Varying an antibody against a bacterial HPt domain-containing protein

The target is an HPt domain-containing protein from bacteria: MSKEFEIGLSLIRKVMPELEALLNAQDKLSARKMVNALFHPITASAYQIRVGSGPRKDELLKVLTPLVSQMRELSDLEALKESVRKLLEVLKDIEEELSATQEQKNV

The starting antibody Fv, with its heavy (H:) and light (L:) chains each numbered sequentially, is: VH: QVQLQESGPGLVKPSETLSLTCTVSGFSPSQREVHWVRQAPGKGLEWLGVIYQDGATRYNTPFTSRLTISVDTSKNQFSLKLSSVTAADTAVYYCARLGSLPFRHWGQGTLVTVSS VL: EIVLTQSPDFQSVTPKEKVTITCRASQSVGEYLHWYQQKPDQSPKLLIKHANTLESGIPSRFSGSGSGTDFTLTINSLEAEDAATYYCQQNDSDPYTFGQGTKLEIK

The predicted pose of the binder on its target:
């Protein structure tokens, strides 16, 4: 995977606790504060993923693109939370693929 | 590799509780959510619900009063219980896992017939 | 709850022909629309993910298009082995829903 793609993943990983905390937000007001803190790191990650190359890039961008829009609009809190869950699922698939590649390299 | 396998009684009497297990390998129940889907004979696919990694559940609206999905992480098993069954609950029941969001991994399915 | 309506319900087709199946969502699902093939007595098999991305190991004669509410599965140059029932499925929001299915028969 490219340097840009690694940077994109690193940006998401740095804010993983905040993304997970967003899943527990009870209303749009408290979610707005969290989203304001997350918007720039997630937007920067989406850009780095788009210009880079790496595992499951298309799936990752298909989740990140609507997530950025939903963070900007924040019209439906439950839809935003679902997109965060989807992002977490794709990241787990990427981690599994990267771990499998590392194991094959070490054999 | 990721594998899921349903098991259950095959035949259940009306008004009783349908009880199924899904044994998984290639991942831990604490790592991934698992979904249940059913298909009545000659009919389409119907999503029943999901259990998330933290044990929270979400059920399709028609089933909220009758459906319980649970997990035993130490046994790598998910369970489905559907109470007060009728002939309309006769179906092949699948457990399925996401792979990059669609259902990439399916069990083979188990037929449950509700009949006197 | 998002209703997916497929067209047609049934189609009898000659090998080598182009087949088009549509799926219309009752509200926007973005690109969270996936296509499955199911043969008798088998589990569904993933064909197309995220509206337009071909799953690994699926023949290139399959393709998908659309976003939002209107989606299409296309089979270019139908093969005899493509006789099956096809389902669209959305996971934009809970409850996840499937289309009613499209059955393809050969001749």
């Amino acid at each position: 995977m490219s340097k840009e793609f690694e940077i994109g993943l690193s940006l998401i990983r740095k804010v993983m606790p905040e993304l997970e905390a967003l899943l527990n937000a009870q209303d749009k007001l408290s979610a707005r504060k969290m989203v304001n803190a997350l918007f720039h790191p997630i937007t920067a990650s989406a850009y780095q993923i788009r210009v880079g190359s790496g595992p499951r890039k298309d799936e990752l961008l298909k989740v990140l693109t609507p997530l950025v829009s939903q963070m900007r609009e924040l019209s439906d809190l439950e839809a935003l939370k679902e997109s965060v869950r989807k992002l977490l699922e794709v990241l787990k698939d990427i981690e599994e693929e990267l771990s499998a590649t590392q194991e094959q390299k070490n054999v | 590799q990721v594998q899921l396998q349903e098991s259950g009684p095959g035949l259940v009497k009306p008004s009783e509780t349908l009880s199924l297990t899904c044994t998984v390998s290639g991942f831990s129940p604490s790592q991934r959510e698992v979904h249940w889907v059913r298909q009545a004979p000659g009919k389409g696919l119907e999503w029943l619900g999901v259990i998330y990694q933290d044990g929270a559940t979400r059920y399709n609206t028609p089933f909220t009063s009758r459906l319980t999905i649970s997990v035993d992480t130490s046994k790598n098993q998910f369970s489905l219980k559907l109470s007060s069954v009728t002939a309309a609950d006769t179906a092949v029941y699948y457990c399925a896992r996401l792979g990059s969001l669609p259902f990439r991994h399916w069990g083979q399915g188990t037929l449950v017939t509700v009949s006197s | 709850e998002i209703v997916l309506t497929q067209s047609p319900d049934f189609q009898s087709v000659t090998p080598k022909e182009k087949v088009t199946i549509t799926c219309r969502a009752s509200q926007s699902v973005g690109e969270y629309l996936h296509w499955y093939q199911q043969k008798p007595d088998q589990s569904p098999k993933l064909l197309i993910k995220h509206a337009n991305t071909l799953e690994s190991g699926i023949p290139s004669r399959f393709s998908g298009s659309g976003s939002g509410t209107d989606f299409t599965l296309t089979i270019n140059s139908l093969e005899a082995e493509d006789a099956a029932t096809y389902y669209c499925q959305q996971n934009d929001s809970d409850p996840y829903t499937f289309g009613q299915g499209t059955k393809l028969e050969i001749k």

Every structure here is a prediction, and every outcome is inferred from those predictions rather than measured.

The first mutant changes Y to R at position H:52, Y to A at L:32 and S to Y at L:93. It is predicted to bind worse than the start, which remains the parent sequence. Neither antibody can be placed reliably on the target, so contacts cannot explain the difference.

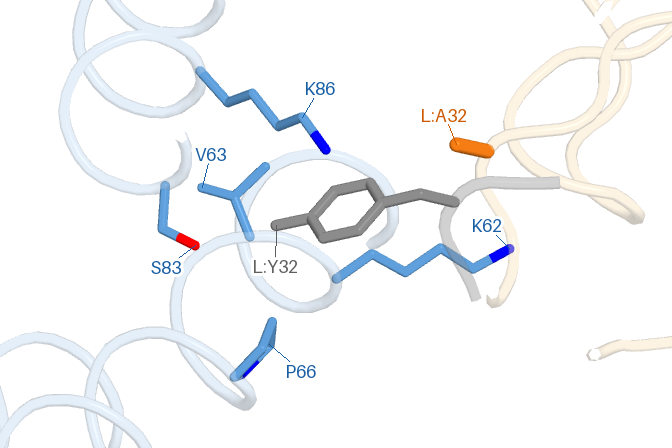
Y to A at L:32 near target K62, P66 and K86, with the old side chain gray, the new one orange and target residues blue. Dashes in these pictures mark polar contacts in a single prediction; the text goes by what most predictions agree on, which may be fewer bonds.

Next come Q to S at position H:31, G to R at H:99 and Y to N at L:96. This mutant outperforms the start in silico and becomes the parent sequence. It settles into a defined pose, with the backbone of H:S31 hydrogen bonding to target K92. H:R99, in CDR-H3, forms a salt bridge with target E97, though it also lies near the target's positive R56. L:N96 makes no consistent contact. The new charge pair plausibly helps, but no change is tested alone.

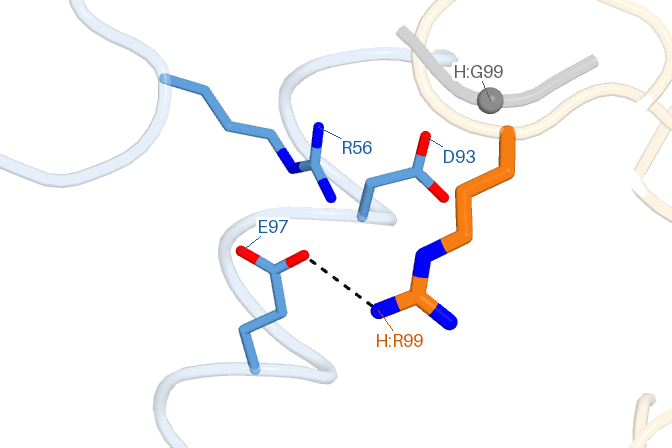
G to R at H:99, with target R56, D93 and E97.

Changing R to H at position H:32, E to R at H:33 and D to S at L:94 is predicted to be very harmful. In the parent, H:R32 of CDR-H1 forms salt bridges with target E89, D93 and E96. Histidine is shorter and mostly neutral, which may be why the pose is lost even though the other changes remove acids near target E89 and E82.

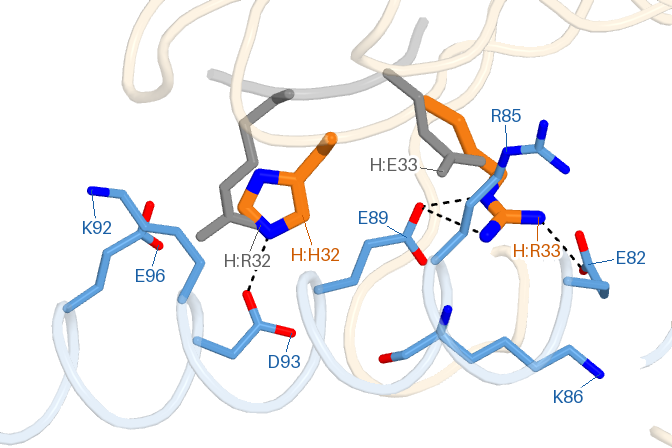
R to H at H:32 and E to R at H:33, with target E89, K92, D93 and E96.

A single change, E to D at position L:31, is predicted to be helpful and is kept. Both acids rest against target K62 and form a salt bridge with it, while elsewhere the backbone of H:E33 gains a hydrogen bond to target E89. Perhaps the shorter side chain in CDR-L1 lets the antibody seat itself differently.

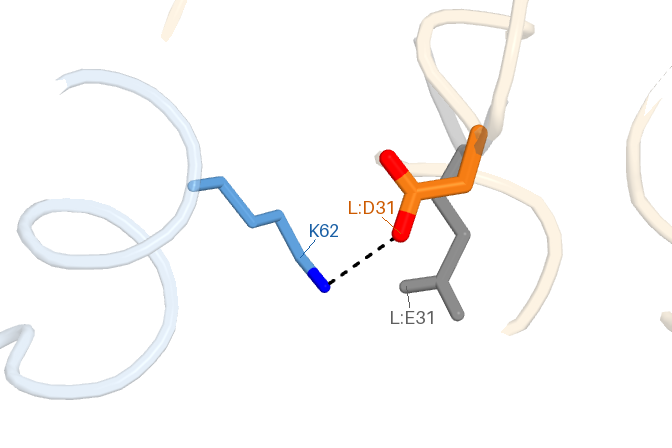
E to D at L:31, beside target K62.

The next mutant combines R to K at position H:32, S to T at H:100 and D to A at L:94. It is predicted to bind much worse and has no dependable pose. Lysine keeps the charge but lacks arginine's broad, hydrogen-bonding tip. Threonine adds a methyl group where H:S100 hydrogen bonds to target R56 and E59. Either difference could matter.

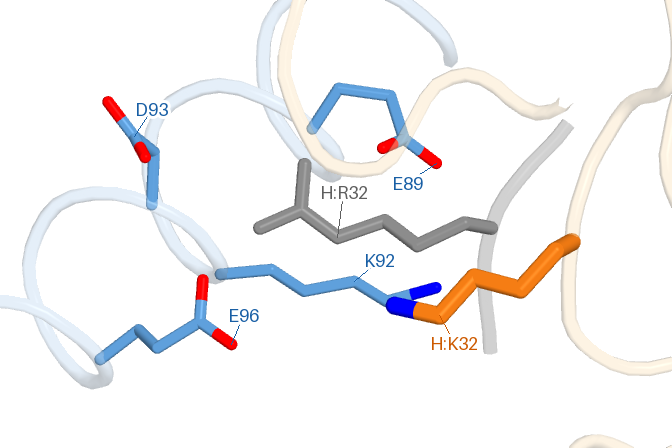
R to K at H:32, with target E89, K92, D93 and E96.

With S to K at position H:31, S to R at H:100 and D to A at L:94, the antibody heavily underperforms the parent in silico. The backbones of these serines bond to target K92 and D93, respectively, whereas the mutant's placement is uncertain. Long, positive side chains may be unwelcome so near target K92 and R56.

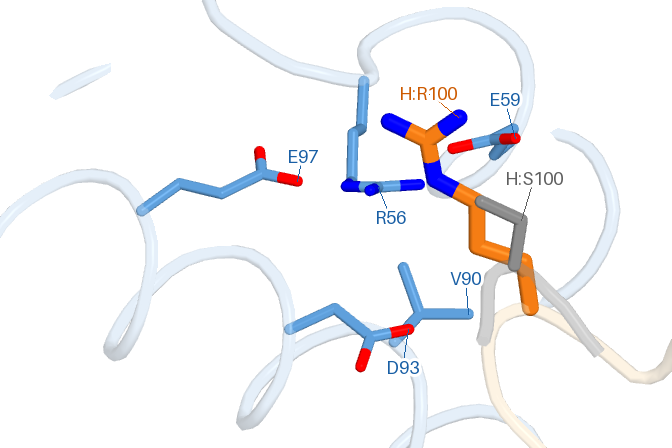
S to R at H:100, overlaid on the parent's pose near target R56, E59 and D93.

On its own, S to K at position H:100 is predicted to be very harmful. This one change is enough to unsettle the modelled complex. Although target E59 and D93 offer negative charge, the site seems to need serine's compact hydroxyl more than a long, positive partner.

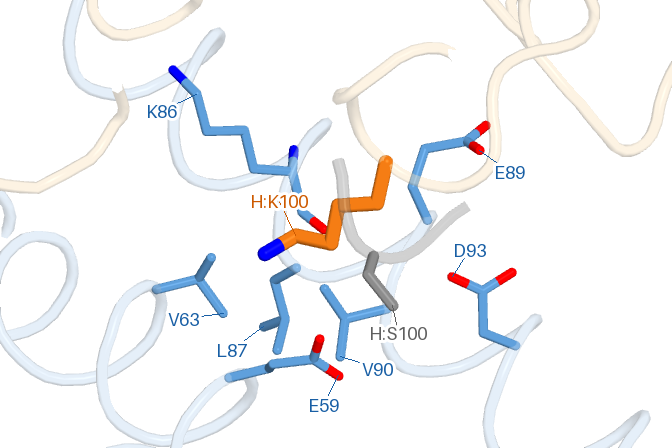
S to K at H:100, overlaid on the parent's pose near target E59, V90 and D93.

Another mutant pairs S to T at position H:31 with D to T at L:92. It is predicted to bind far worse, and no clear pose emerges. Both parent residues bond through their backbones, H:S31 to target K92 and L:D92 to target K86. Threonine branches close to the backbone and might distort either loop.

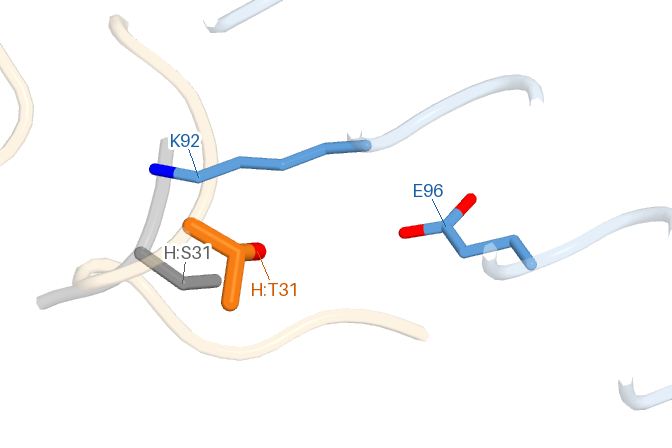
S to T at H:31, overlaid on the parent's pose near target K92 and E96.

Together, R to H at position H:32, A to G at H:56 and D to S at L:94 underperform badly in silico. H:A56 only grazes target R85, whereas H:R32 engages the target's acidic cluster and the backbone of K92. Losing the arginine is again a likely cause, though the mutant offers no trustworthy pose to check.

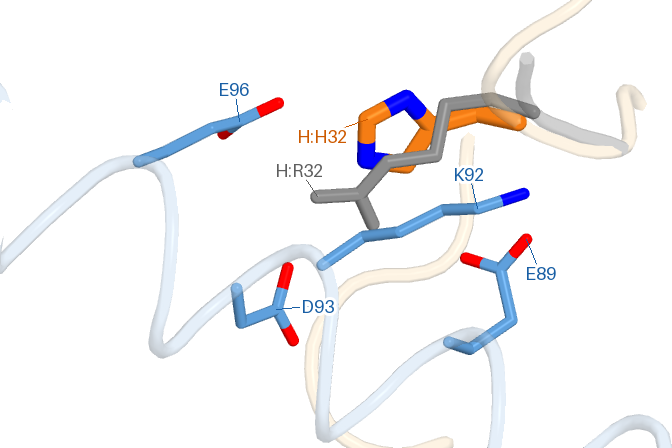
R to H at H:32, overlaid on the parent's pose near target E89, K92, D93 and E96.

Changing S to H at position H:100 and N to D at L:91 is predicted to be strongly harmful. A ring replaces the small serine, and a charge appears where the backbone of L:N91 bonds to target K86. Crowding at H:100 would fit the lysine result, but the mutant's contacts are unresolved.

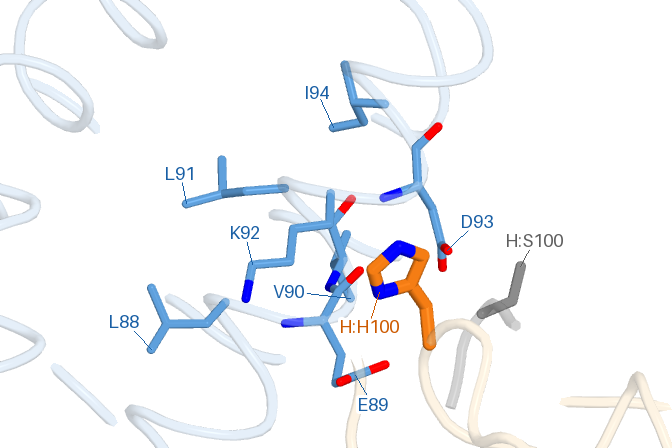
S to H at H:100, overlaid on the parent's pose near target E89, V90 and D93.

A mutant with D to E at position H:54 and D to A at L:94 is predicted to bind much better, and becomes the parent sequence. In CDR-H2, H:E54 keeps the aspartate's contact with target L23 and its salt bridge to R85, perhaps at a more comfortable reach. L:A94 has no lasting contact, but the change removes an acid near target E82. Either could contribute, although the same alanine does not rescue the earlier mutants that carry it.

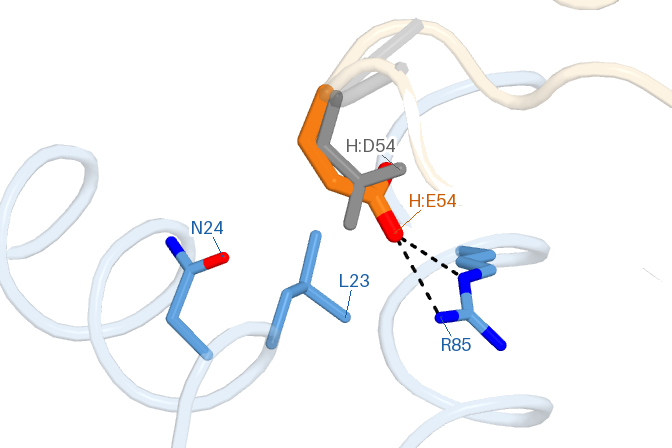
D to E at H:54, with target L23, N24 and R85.

Next are E to R at position H:33 and Y to F at H:52, which together are predicted to be very harmful. Reversing the charge beside target E89 looks attractive, but H:E33 also lies against that residue and bonds to it through the backbone. H:Y52, which leans on target R85, loses its hydroxyl. The pose becomes unreliable, and the blame cannot be divided.

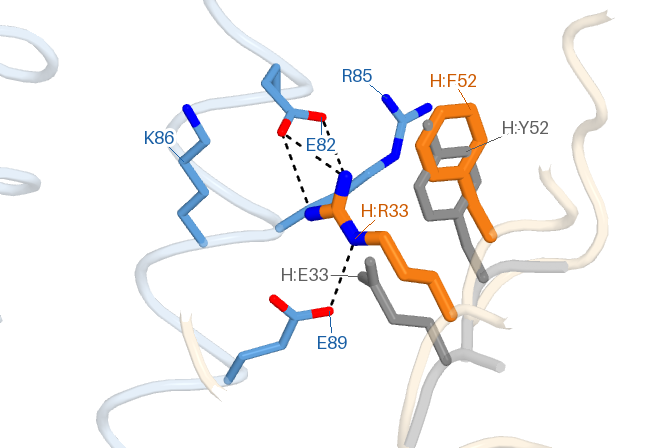
E to R at H:33 and Y to F at H:52, with target R85 and E89.

Combining S to Y at position H:31, E to Y at H:33 and R to Q at H:99 gives a mutant that sharply underperforms in silico. It has no settled pose. The rings may crowd CDR-H1 near target K92 and E89, and neutral glutamine cannot replace the salt bridges H:R99 now makes with target E96 and E97.

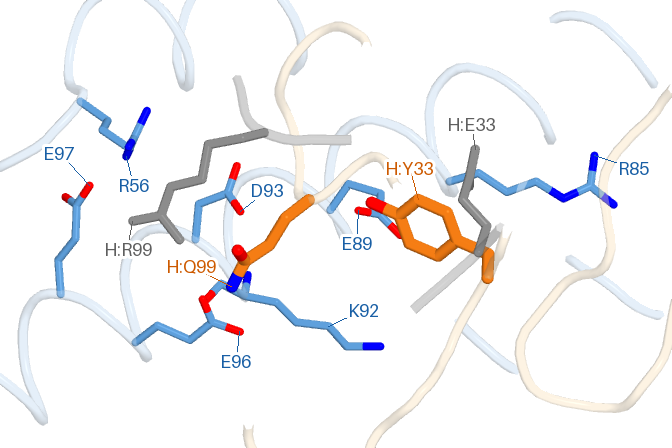
E to Y at H:33 and R to Q at H:99, overlaid on the parent's pose near target E89, E96 and E97.

With R to Y at position H:99 and S to N at H:100, the antibody is predicted to bind much worse. Here a pose survives. H:Y99 lies against target R56 and D93 and hydrogen bonds to R56 and E97, but the salt bridges are gone. H:N100 keeps the bonds to target E59 and D93, yet touches R56 without bonding to it. The added packing apparently cannot repay these losses.

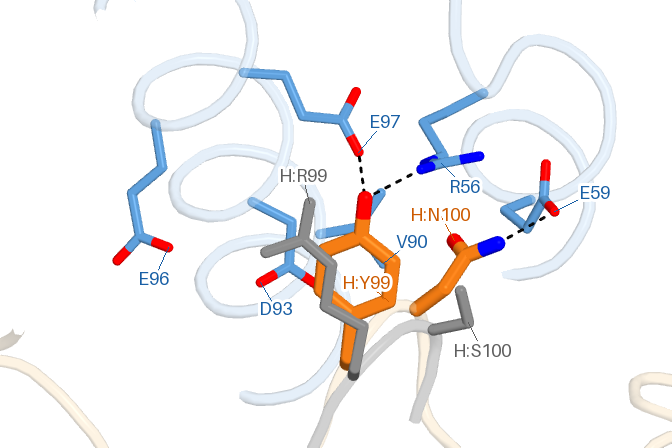
R to Y at H:99 and S to N at H:100, with target R56, E59, D93 and E97.

Changing Y to D at position H:52, A to D at H:56 and S to Y at H:100 is predicted to be very harmful, leaving no reliable placement. The new acids might have paired with target R85, but the ring that rested on it is removed, and a bulky residue again replaces H:S100.

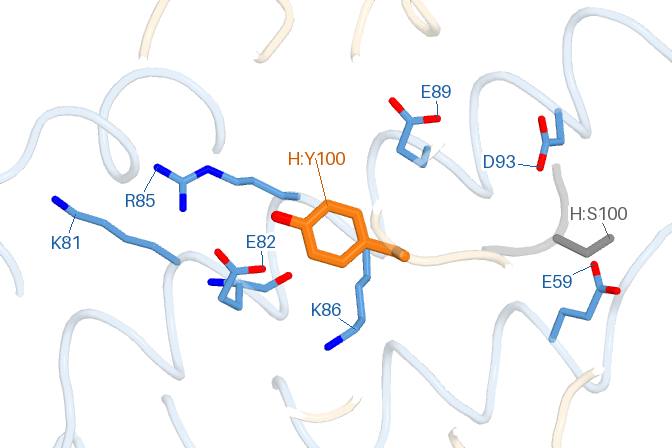
S to Y at H:100, overlaid on the parent's pose near target E59, K86, E89 and D93.

The best design carries S at H:31, E at H:54, R at H:99, D at L:31, A at L:94 and N at L:96, and is predicted to bind far better than the start: VH: QVQLQESGPGLVKPSETLSLTCTVSGFSPSSREVHWVRQAPGKGLEWLGVIYQEGATRYNTPFTSRLTISVDTSKNQFSLKLSSVTAADTAVYYCARLRSLPFRHWGQGTLVTVSS VL: EIVLTQSPDFQSVTPKEKVTITCRASQSVGDYLHWYQQKPDQSPKLLIKHANTLESGIPSRFSGSGSGTDFTLTINSLEAEDAATYYCQQNDSAPNTFGQGTKLEIK

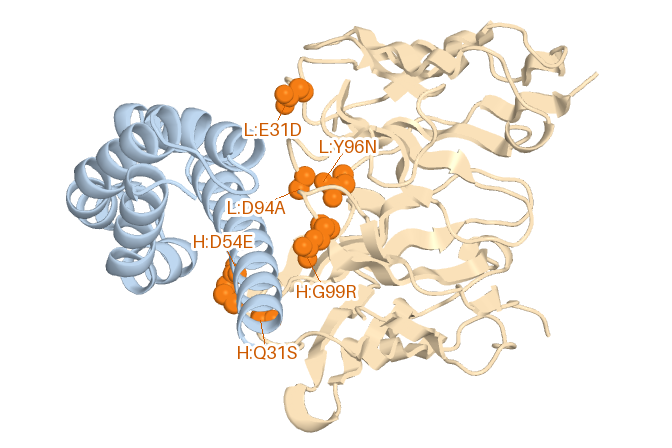
The final complex, with the target pale blue, the antibody pale orange and side chains that differ from the start as orange spheres.

The predictions favor arginines facing the target's acidic helical patch: H:R32 against E89, D93 and E96, H:R97 against D93 and E96, and H:R99 against E96 and E97. They favor acids opposite the flanking positive residues, with aspartate at L:31 for target K62 and glutamate at H:54 for target R85. Small serines suit H:100 and, on less direct evidence, H:31.

In the modelled interface, H:Y52 covers target R85, H:L98 meets E89, and H:L101 rests on K86 and V90. H:Q53 hydrogen bonds to target E20 and K92, while L:Y32 and the backbones of L:N91 and L:D92 hold target K86.

The predictions argue against lysine at H:100, and every other enlargement there also belongs to a much poorer mutant, as does every replacement of H:R32, H:E33 or H:R99. Those changes all come in combinations, so they are warnings rather than individual verdicts. Overall, the models favor matching this target's charges while preserving the close fit of the loops.